# Tuning an antibody against a bacterial nuclease domain

The starting design is an antibody Fv against a Phage-Barnase-EndoU-ColicinE5/D-RelE like nuclease 3 domain-containing protein from Alphaproteobacteria. It sits across the target's strands and neighbouring helices. Every structure and binding effect here comes from prediction, not laboratory measurement.

Target: MKNKRKSFRIGPLPAALINRALDTELEVADVWVSKACHQHIADDHPDDYPLIMANLIDILRSPTYAGQDARHGGAFYLVKRVEPGVQNRDFALVVIALEVSQHGTYNVRTAYTIKQQDVDSRRLNGALKVLF

Starting design: VH: EVQLQESGPSLVKPSQTLSLTCSVTGDDIDTHFWSWIRKFPGNKLEYMGYIDVFGGTRYHPSLKSRISITRDTSKNQYYLQLNSVTTEDTATYYCASWAPEVWGAGTTVTVSS VL: DIVLTQSPATLSVTPGDSVSLSCRASQSKQILIHWYQQKSHESPRLLIKYVKKRESGIPSRFSGSGSGTDFTLSINSVETEDFGMYFCQQENLYLLTFGGGTKLEIK

Modelled complex:
Amino acid sequence: MKNKRKSFRIGPLPAALINRALDTELEVADVWVSKACHQHIADDHPDDYPLIMANLIDILRSPTYAGQDARHGGAFYLVKRVEPGVQNRDFALVVIALEVSQHGTYNVRTAYTIKQQDVDSRRLNGALKVLF
Amino acid sequence: EVQLQESGPSLVKPSQTLSLTCSVTGDDIDTHFWSWIRKFPGNKLEYMGYIDVFGGTRYHPSLKSRISITRDTSKNQYYLQLNSVTTEDTATYYCASWAPEVWGAGTTVTVSS
Amino acid sequence: DIVLTQSPATLSVTPGDSVSLSCRASQSKQILIHWYQQKSHESPRLLIKYVKKRESGIPSRFSGSGSGTDFTLSINSVETEDFGMYFCQQENLYLLTFGGGTKLEIK
């Protein structure tokens, strides 16, 4: 298998933390990156891809913020500072579908990096909640 | 359907290195985390460590100085290396998926002179 | 550094009895408990994942519950095939640990 993007499991959703912050009723289940999603991140966010992949497990395990907004309908997102950042984008954002798959797992929709000002703006308008 | 099979020696002398192989079929090993777990005489289980989808590893703190988990994606195998074994390392060794959902059959290793 | 304490160490029952096996964690923070059955000369078998999620093919007489530091595996109407060892295991990616086990045996 040469250089082909593959699906993989990244670990359980920290459902209790998210539910407390977003007033949701998510159940614990594994979070997956599908083959299509893996390839999507690589194609659409090529400069972010290495940093996202290196941090994906830690973002899921101990995210700093969670949010929802109209841009990501039917989903929520987790945010954590990553280092070193790319072009002043020091935070990673991982978008996860609210609805579990037929296999009882959550799927990542996309992931990319954002700037401090993007975090600050979402905090100010209430779209982004502190999890800790 | 994922299947795992341990292979390696059944007897190792004290102070030597224990080396085990896990052969994985039914999926590619770079799509999951994979673990080594051992069961001591007396039925105590110990989670030894895992290797992640990117080849990164995490180990039980008590083993950190002696353990190495590696993989070969071209062979679809991952490996346990435990250095400087003593009789206290006598156990049945299992390879397994990470948290673990699927287990190998286990291989019993005796550390004795 | 999470220690899981299982009790009792041995539980002797007659088939048809309903039983509860206890697993207590030394810390309450975000504990995810799995339950395994291991019969003699077999590999462990996952019964319950994430406290209460029964795995495919596991009989409905097995159920899991609990929160905080106290978790329970319940077997409603024990069958002769259920005798063996039962282990709880916590899933914290940094501290994966097993309990000491409970032996379920025929009275």

H: and L: mark the antibody's heavy and light chains, each numbered sequentially; unprefixed residues belong to the target. H:Trp98 lies against Arg9 and Gly11, while H:Glu101 and L:Glu91 form salt bridges with Arg9. H:Val53, H:Phe54 and H:Phe33 meet Phe8, Met53 and Ile57 respectively, and L:Tyr50 covers Pro12 and the stretch from Val28 to Asp30.

Each mutant is compared with the parent, the best design so far.

## Mutant 1

What follows from swapping H:phenylalanine 54 to leucine and L:tyrosine 94 to leucine?

Result: The modelled interface deteriorates sharply. In the parent, H:Phe54 in CDR-H2 rests on Met53, and L:Tyr94 in CDR-L3 grazes Asp58 and Arg61. The mutant cannot be placed reliably, so neither lost ring can be singled out.

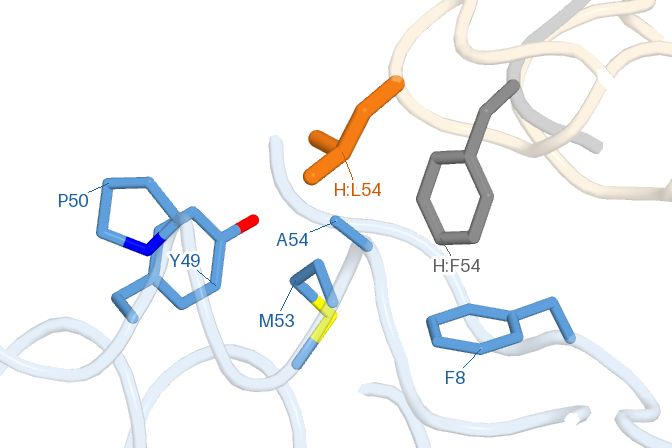
H:Phe54 to leucine near Phe8 and Met53, with the old side chain gray, the new one orange and target residues blue. The close-ups each come from a single predicted structure, whose polar contacts are dashed; a bond that most other predictions lack is treated as absent in the text.

## Mutant 2

How about H:tryptophan 98 to tyrosine with L:tyrosine 94 to arginine?

Result: The pair is predicted to be harmful. H:Trp98 in CDR-H3 covers Arg9 and Gly11, but the mutant's pose is uncertain. An arginine near Arg61 might be repelled.

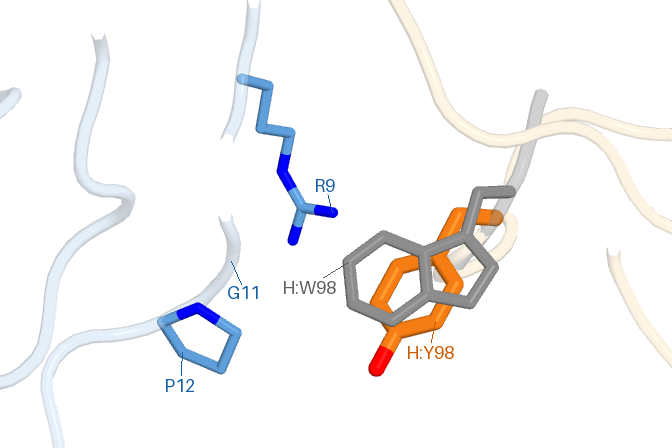
H:Trp98 to tyrosine beside Arg9, Gly11 and Pro12.

## Mutant 3

What do H:histidine 32 to asparagine and H:phenylalanine 33 to tyrosine do in CDR-H1?

Result: They are expected to enhance affinity, and this mutant becomes the parent. H:Asn32 hydrogen-bonds to Arg9, where histidine had no steady contact. H:Tyr33 keeps Ile57, adds packing against Ile10 and hydrogen-bonds to its backbone. H:Thr31 also gains a backbone-to-backbone bond with Arg9, and H:Phe54 reaches Ile57. Together, the swaps probably help by satisfying the strand's exposed polar groups.

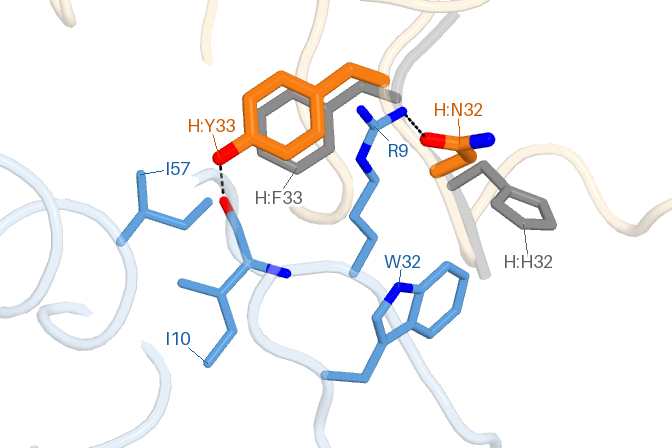
H:His32 to asparagine and H:Phe33 to tyrosine near Arg9, Ile10 and Ile57.

## Mutant 4

What happens with H:aspartate 28 to tyrosine and H:alanine 99 to glutamate?

Result: A large drop in affinity is expected, with no dependable pose. Tyrosine cannot keep H:Asp28's salt bridge to Lys6. H:Ala99 only brushes Arg9, and a glutamate there may be too bulky despite its complementary charge.

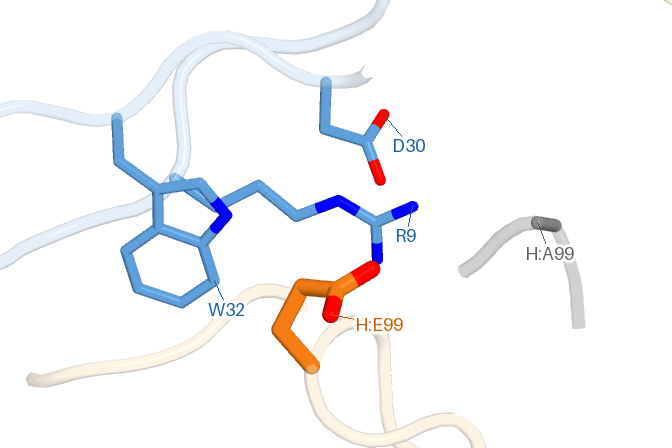
H:Ala99 to glutamate, overlaid on the parent's pose near Arg9 and Asp30.

## Mutant 5

How does the parent take H:phenylalanine 54 to tyrosine, H:arginine 58 to glycine and L:leucine 32 to phenylalanine?

Result: These swaps are predicted to be very harmful, and placement becomes unreliable. Glycine gives up H:Arg58's salt bridge to Asp58. The other swaps enlarge side chains in nonpolar contacts, H:Phe54 on Phe8, Met53 and Ile57, and L:Leu32 on Pro12 and Val28. Any could contribute.

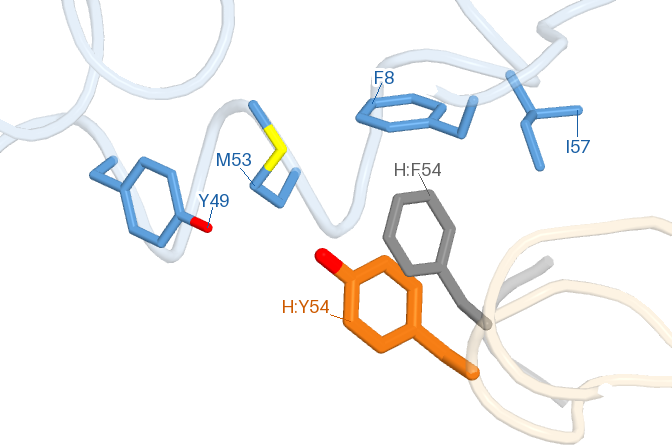
H:Phe54 to tyrosine, overlaid on the parent's pose near Phe8, Met53 and Ile57.

## Mutant 6

What comes of H:glutamate 101 to leucine and, in the framework, L:lysine 49 to aspartate?

Result: The modelled interface deteriorates badly, leaving no trustworthy pose. H:Glu101 pairs with Arg9 and L:Lys49 with Asp30, although each also lies near a like charge. Losing those salt bridges may outweigh any relief from repulsion.

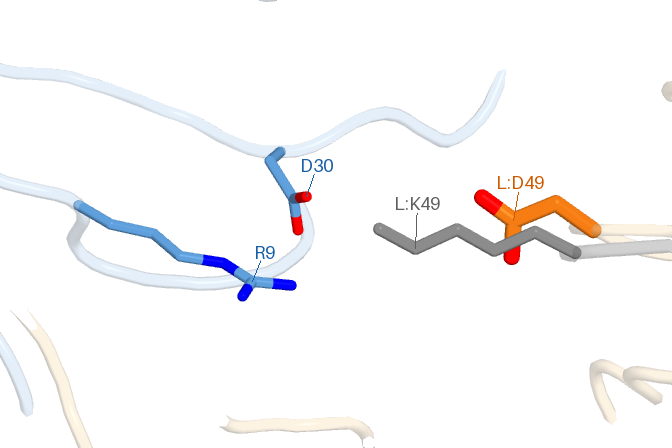
L:Lys49 to aspartate, overlaid on the parent's pose near Arg9 and Asp30.

## Mutant 7

What about L:glutamine 30 to glycine with L:tyrosine 50 to histidine?

Result: This is expected to reduce affinity greatly, and the pose is unresolved. L:Gln30 only skims Leu17, whereas L:Tyr50 in CDR-L2 spreads over Pro12, Val28 and Ala29 and hydrogen-bonds to Asp30. Histidine may lack the reach for both jobs.

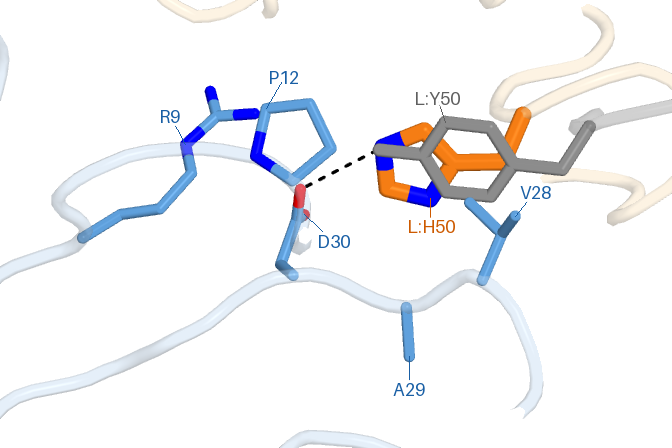
L:Tyr50 to histidine near Pro12, Val28 and Asp30.

## Mutant 8

Where do H:aspartate 28 to leucine, H:tyrosine 50 to aspartate and H:glutamate 101 to phenylalanine lead?

Result: The combination is predicted to be severely harmful, with no credible placement. Nonpolar side chains cannot keep the salt bridges to Lys6 and Arg9, and a short aspartate may miss H:Tyr50's hydrogen bond to Arg61.

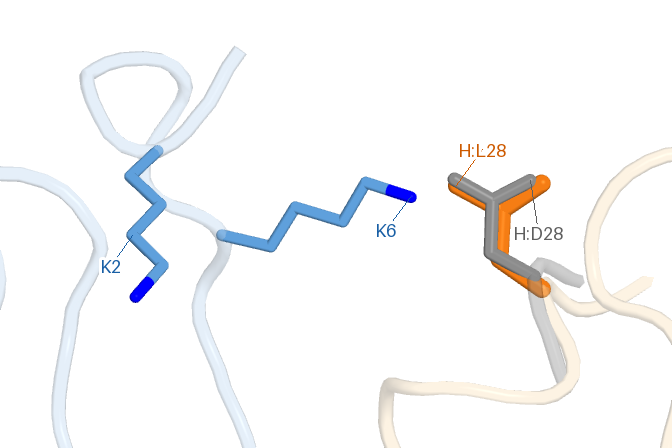
H:Asp28 to leucine near Lys2 and Lys6.

## Mutant 9

What is the effect of H:valine 53 to tryptophan and L:tyrosine 94 to aspartate?

Result: The modelled interface deteriorates. H:Trp53 extends beyond valine's Phe8 contact to Ile10, Leu56 and Ile57, but H:Phe54 loses Phe8 and Ile57, suggesting that one ring displaces the other. L:Asp94 gives up tyrosine's hydrogen bond to Ser62 and merely grazes Arg61.

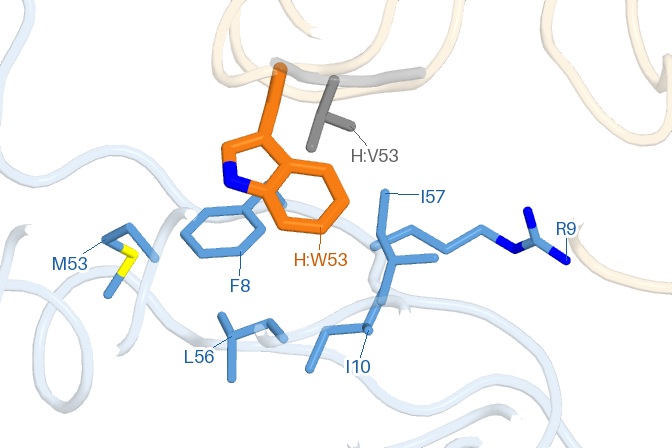
H:Val53 to tryptophan among Phe8, Ile10, Leu56 and Ile57.

## Mutant 10

How do H:aspartate 28 to asparagine, H:tryptophan 98 to threonine and L:leucine 93 to arginine fare?

Result: Predicted affinity falls steeply, and no pose is convincing. Asparagine lacks the charge that pairs with Lys6, and threonine is probably too small to replace the ring over Arg9, Gly11 and Pro12. Arginine brings a like charge to where L:Leu93 leans on Arg61.

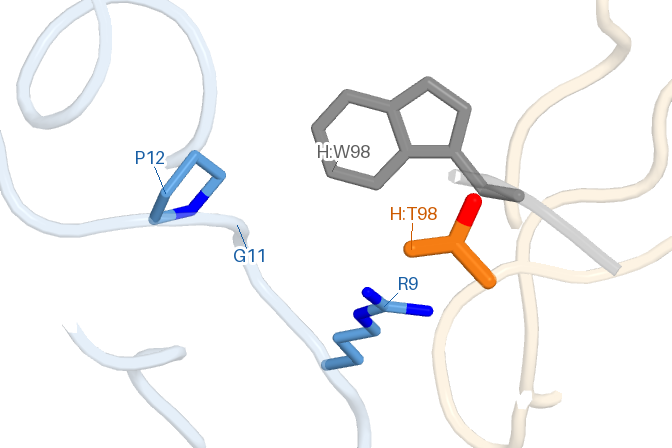
H:Trp98 to threonine, overlaid on the parent's pose near Arg9, Gly11 and Pro12.

## Mutant 11

What do we get from H:glutamate 101 to leucine with L:glutamine 30 to glutamate?

Result: The swaps are expected to reduce affinity. H:Leu101 has no steady contact, so its predecessor's salt bridge to Arg9 is gone. L:Lys49 also loses its bridge to Asp30, and L:Tyr50 leaves Ala29. L:Glu30 settles against Ala16, where glutamine skimmed Leu17, and H:Ala99's backbone bonds to Arg9, but these gains apparently fall short.

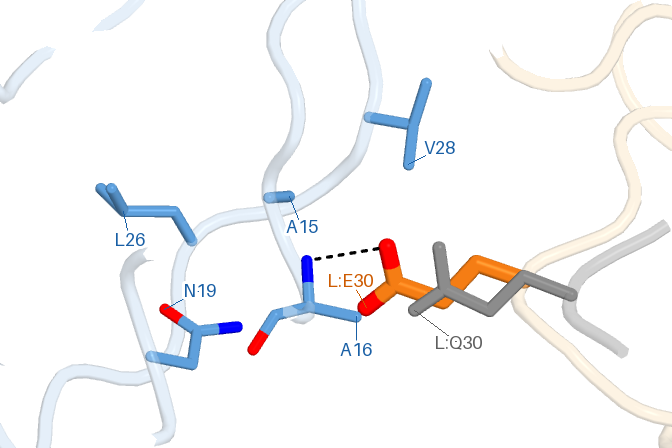
L:Gln30 to glutamate near Ala16 and Val28, with the parent overlaid on the mutant's pose.

## Mutant 12

And if H:tryptophan 98 to tyrosine accompanies L:glutamine 30 to glutamate?

Result: The pair is predicted to be helpful, giving a new parent. H:Tyr98 keeps Arg9 but lets go of Gly11 and Pro12, while L:Glu30 skims Leu17 just as glutamine did. The contacts do not explain the gain. Each swap appeared earlier in a losing mutant, which casts suspicion on their partners there, L:Arg94 and H:Leu101.

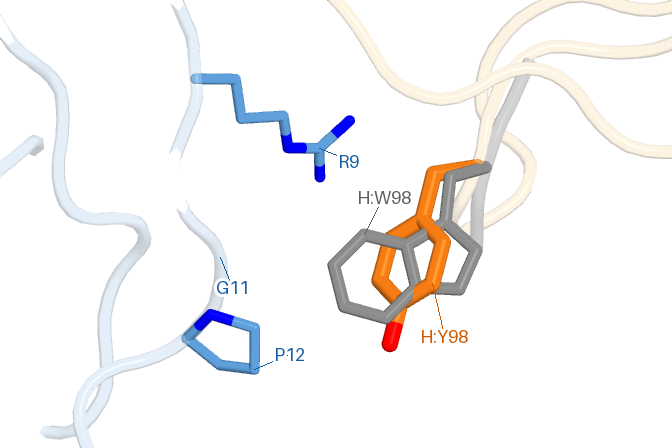
H:Trp98 to tyrosine beside Arg9, Gly11 and Pro12.

## Mutant 13

What follows from H:aspartate 30 to glutamate, H:phenylalanine 54 to leucine and L:asparagine 92 to leucine?

Result: The modelled interface deteriorates. H:Glu30 loses aspartate's salt bridge to Lys6, so length may matter as well as charge. H:Leu54 keeps Met53 but not Phe8 or Ile57. Neither L:Asn92 nor its replacement touches the target steadily, though neighbouring L:Leu93 slips off Arg61.

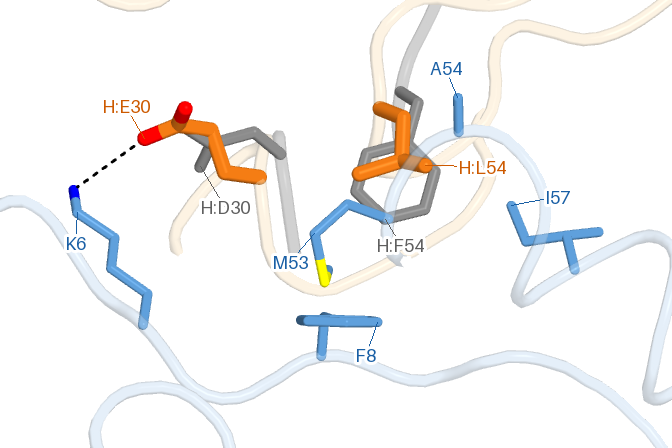
H:Asp30 to glutamate and H:Phe54 to leucine near Lys6, Phe8 and Met53.

## Mutant 14

What happens with H:valine 53 to proline, H:phenylalanine 54 to leucine and L:isoleucine 33 to leucine?

Result: The modelled interface improves, and all these swaps pass to the new parent. H:Pro53 keeps Phe8, and this time H:Leu54 holds Phe8 and Ile57 while releasing Met53. Proline may shape the loop to suit leucine, though no mutant isolates this. L:Leu33, like isoleucine, makes no steady contact. Elsewhere, H:Tyr98 reaches Gly11, and L:Glu91 gains a salt bridge to Arg61 as H:Tyr50 loses its hydrogen bond there.

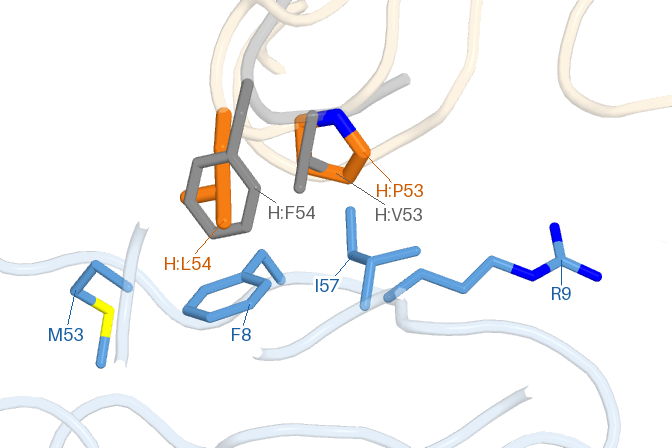
H:Val53 to proline and H:Phe54 to leucine near Phe8, Met53 and Ile57.

## Mutant 15

How does CDR-L2 respond to L:tyrosine 50 to asparagine and L:lysine 53 to histidine?

Result: Affinity is expected to drop substantially, and the pose is in doubt. L:Tyr50 covers Pro12 and Val28 and bonds to Asp30, while L:Lys53 bonds to Val28's backbone. Both replacements are shorter and may not reach.

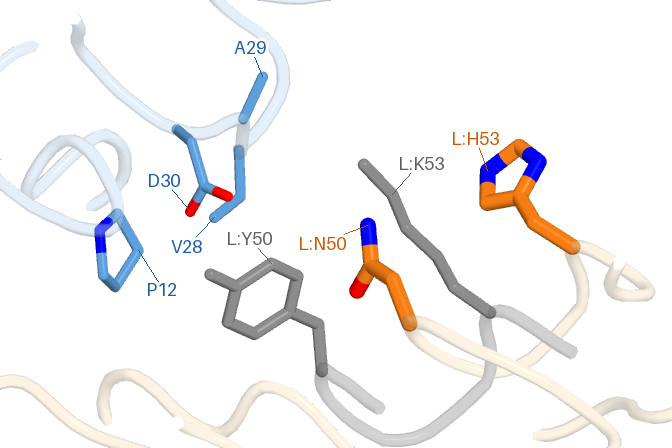
L:Tyr50 to asparagine and L:Lys53 to histidine near Pro12, Val28 and Asp30.

## Mutant 16

What about H:asparagine 32 to aspartate with L:leucine 93 to valine?

Result: This is predicted to be harmful. H:Asp32 turns the hydrogen bond with Arg9 into a salt bridge, L:Val93 still rests on Arg61, and H:Tyr98 loses Gly11. The contacts leave the decline largely unexplained, although Arg9 already has H:Glu101 and may gain little from another acid.

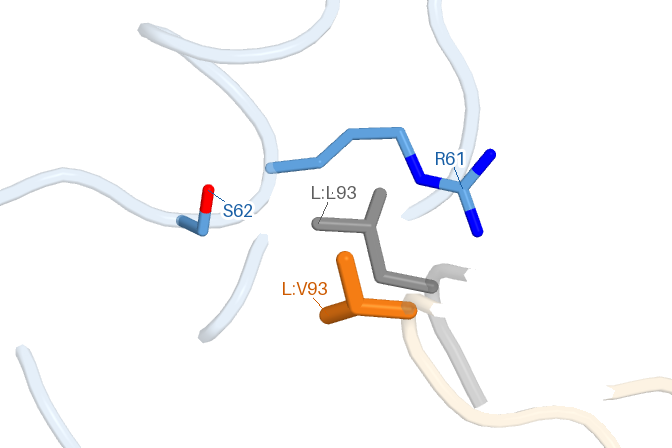
L:Leu93 to valine beside Arg61 and Ser62.

## Mutant 17

What do H:glutamate 101 to glycine and L:glutamate 30 to glycine do?

Result: The modelled interface deteriorates severely, with no reliable placement. H:Glu101's salt bridge to Arg9 is removed, along with L:Glu30's light touch on Ala16, Leu17 and Arg20. Glycines may also loosen both loops.

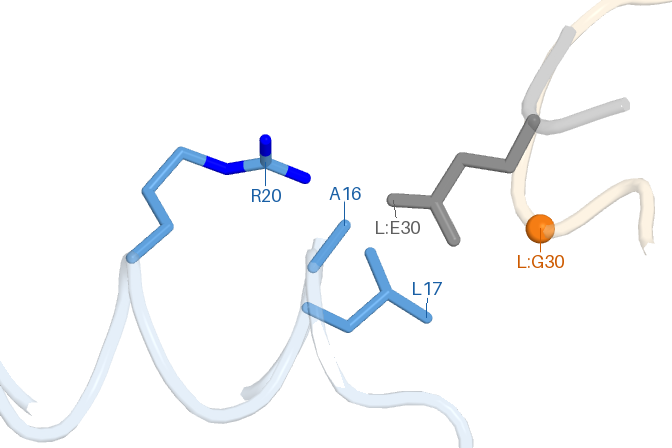
L:Glu30 to glycine near Ala16, Leu17 and Arg20.

## What the target wants

The best design is mutant 14, which also carries the swaps of mutants 3 and 12. Its interface is confidently modelled, and its predicted binding is far better than the start's.

Final design: VH: EVQLQESGPSLVKPSQTLSLTCSVTGDDIDTNYWSWIRKFPGNKLEYMGYIDPLGGTRYHPSLKSRISITRDTSKNQYYLQLNSVTTEDTATYYCASYAPEVWGAGTTVTVSS VL: DIVLTQSPATLSVTPGDSVSLSCRASQSKEILLHWYQQKSHESPRLLIKYVKKRESGIPSRFSGSGSGTDFTLSINSVETEDFGMYFCQQENLYLLTFGGGTKLEIK

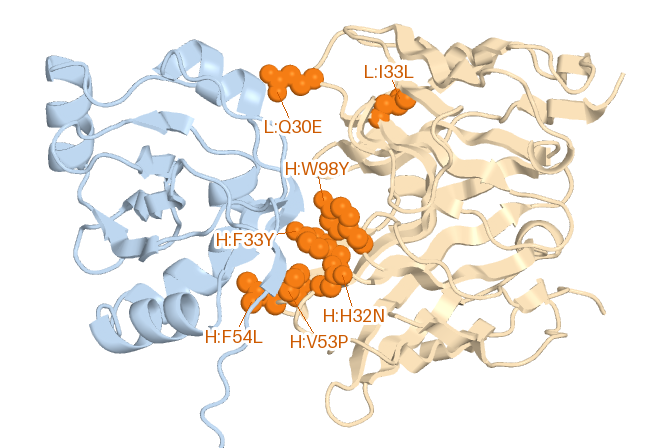
The final complex, with the target pale blue, the binder pale orange and side chains that differ from the start as orange spheres.

Because swaps came in groups, advice on single positions is inference. The predictions favor gripping the strand around Arg9 with the acidic H:Glu101, the neutral, polar H:Asn32 and a ring at H:Tyr98, while H:Thr31 and H:Tyr33 bond to its backbone. Lys6 suits the short acids H:Asp28 and H:Asp30, and Phe8 and Ile57 suit the compact, nonpolar H:Pro53 and H:Leu54 together.

On the light chain, the predictions favor L:Tyr50 and L:Leu32 over Pro12 and Val28, with the tyrosine's hydroxyl available to Asp30. Around Arg61, they favor the acidic L:Glu91, the nonpolar L:Leu93 and the aromatic L:Tyr94.

Avoid stripping the acids facing Lys6 and Arg9, shrinking L:Tyr50, crowding CDR-H2 or placing arginine beside Arg61: every mutant that does so is predicted to bind less well than its parent.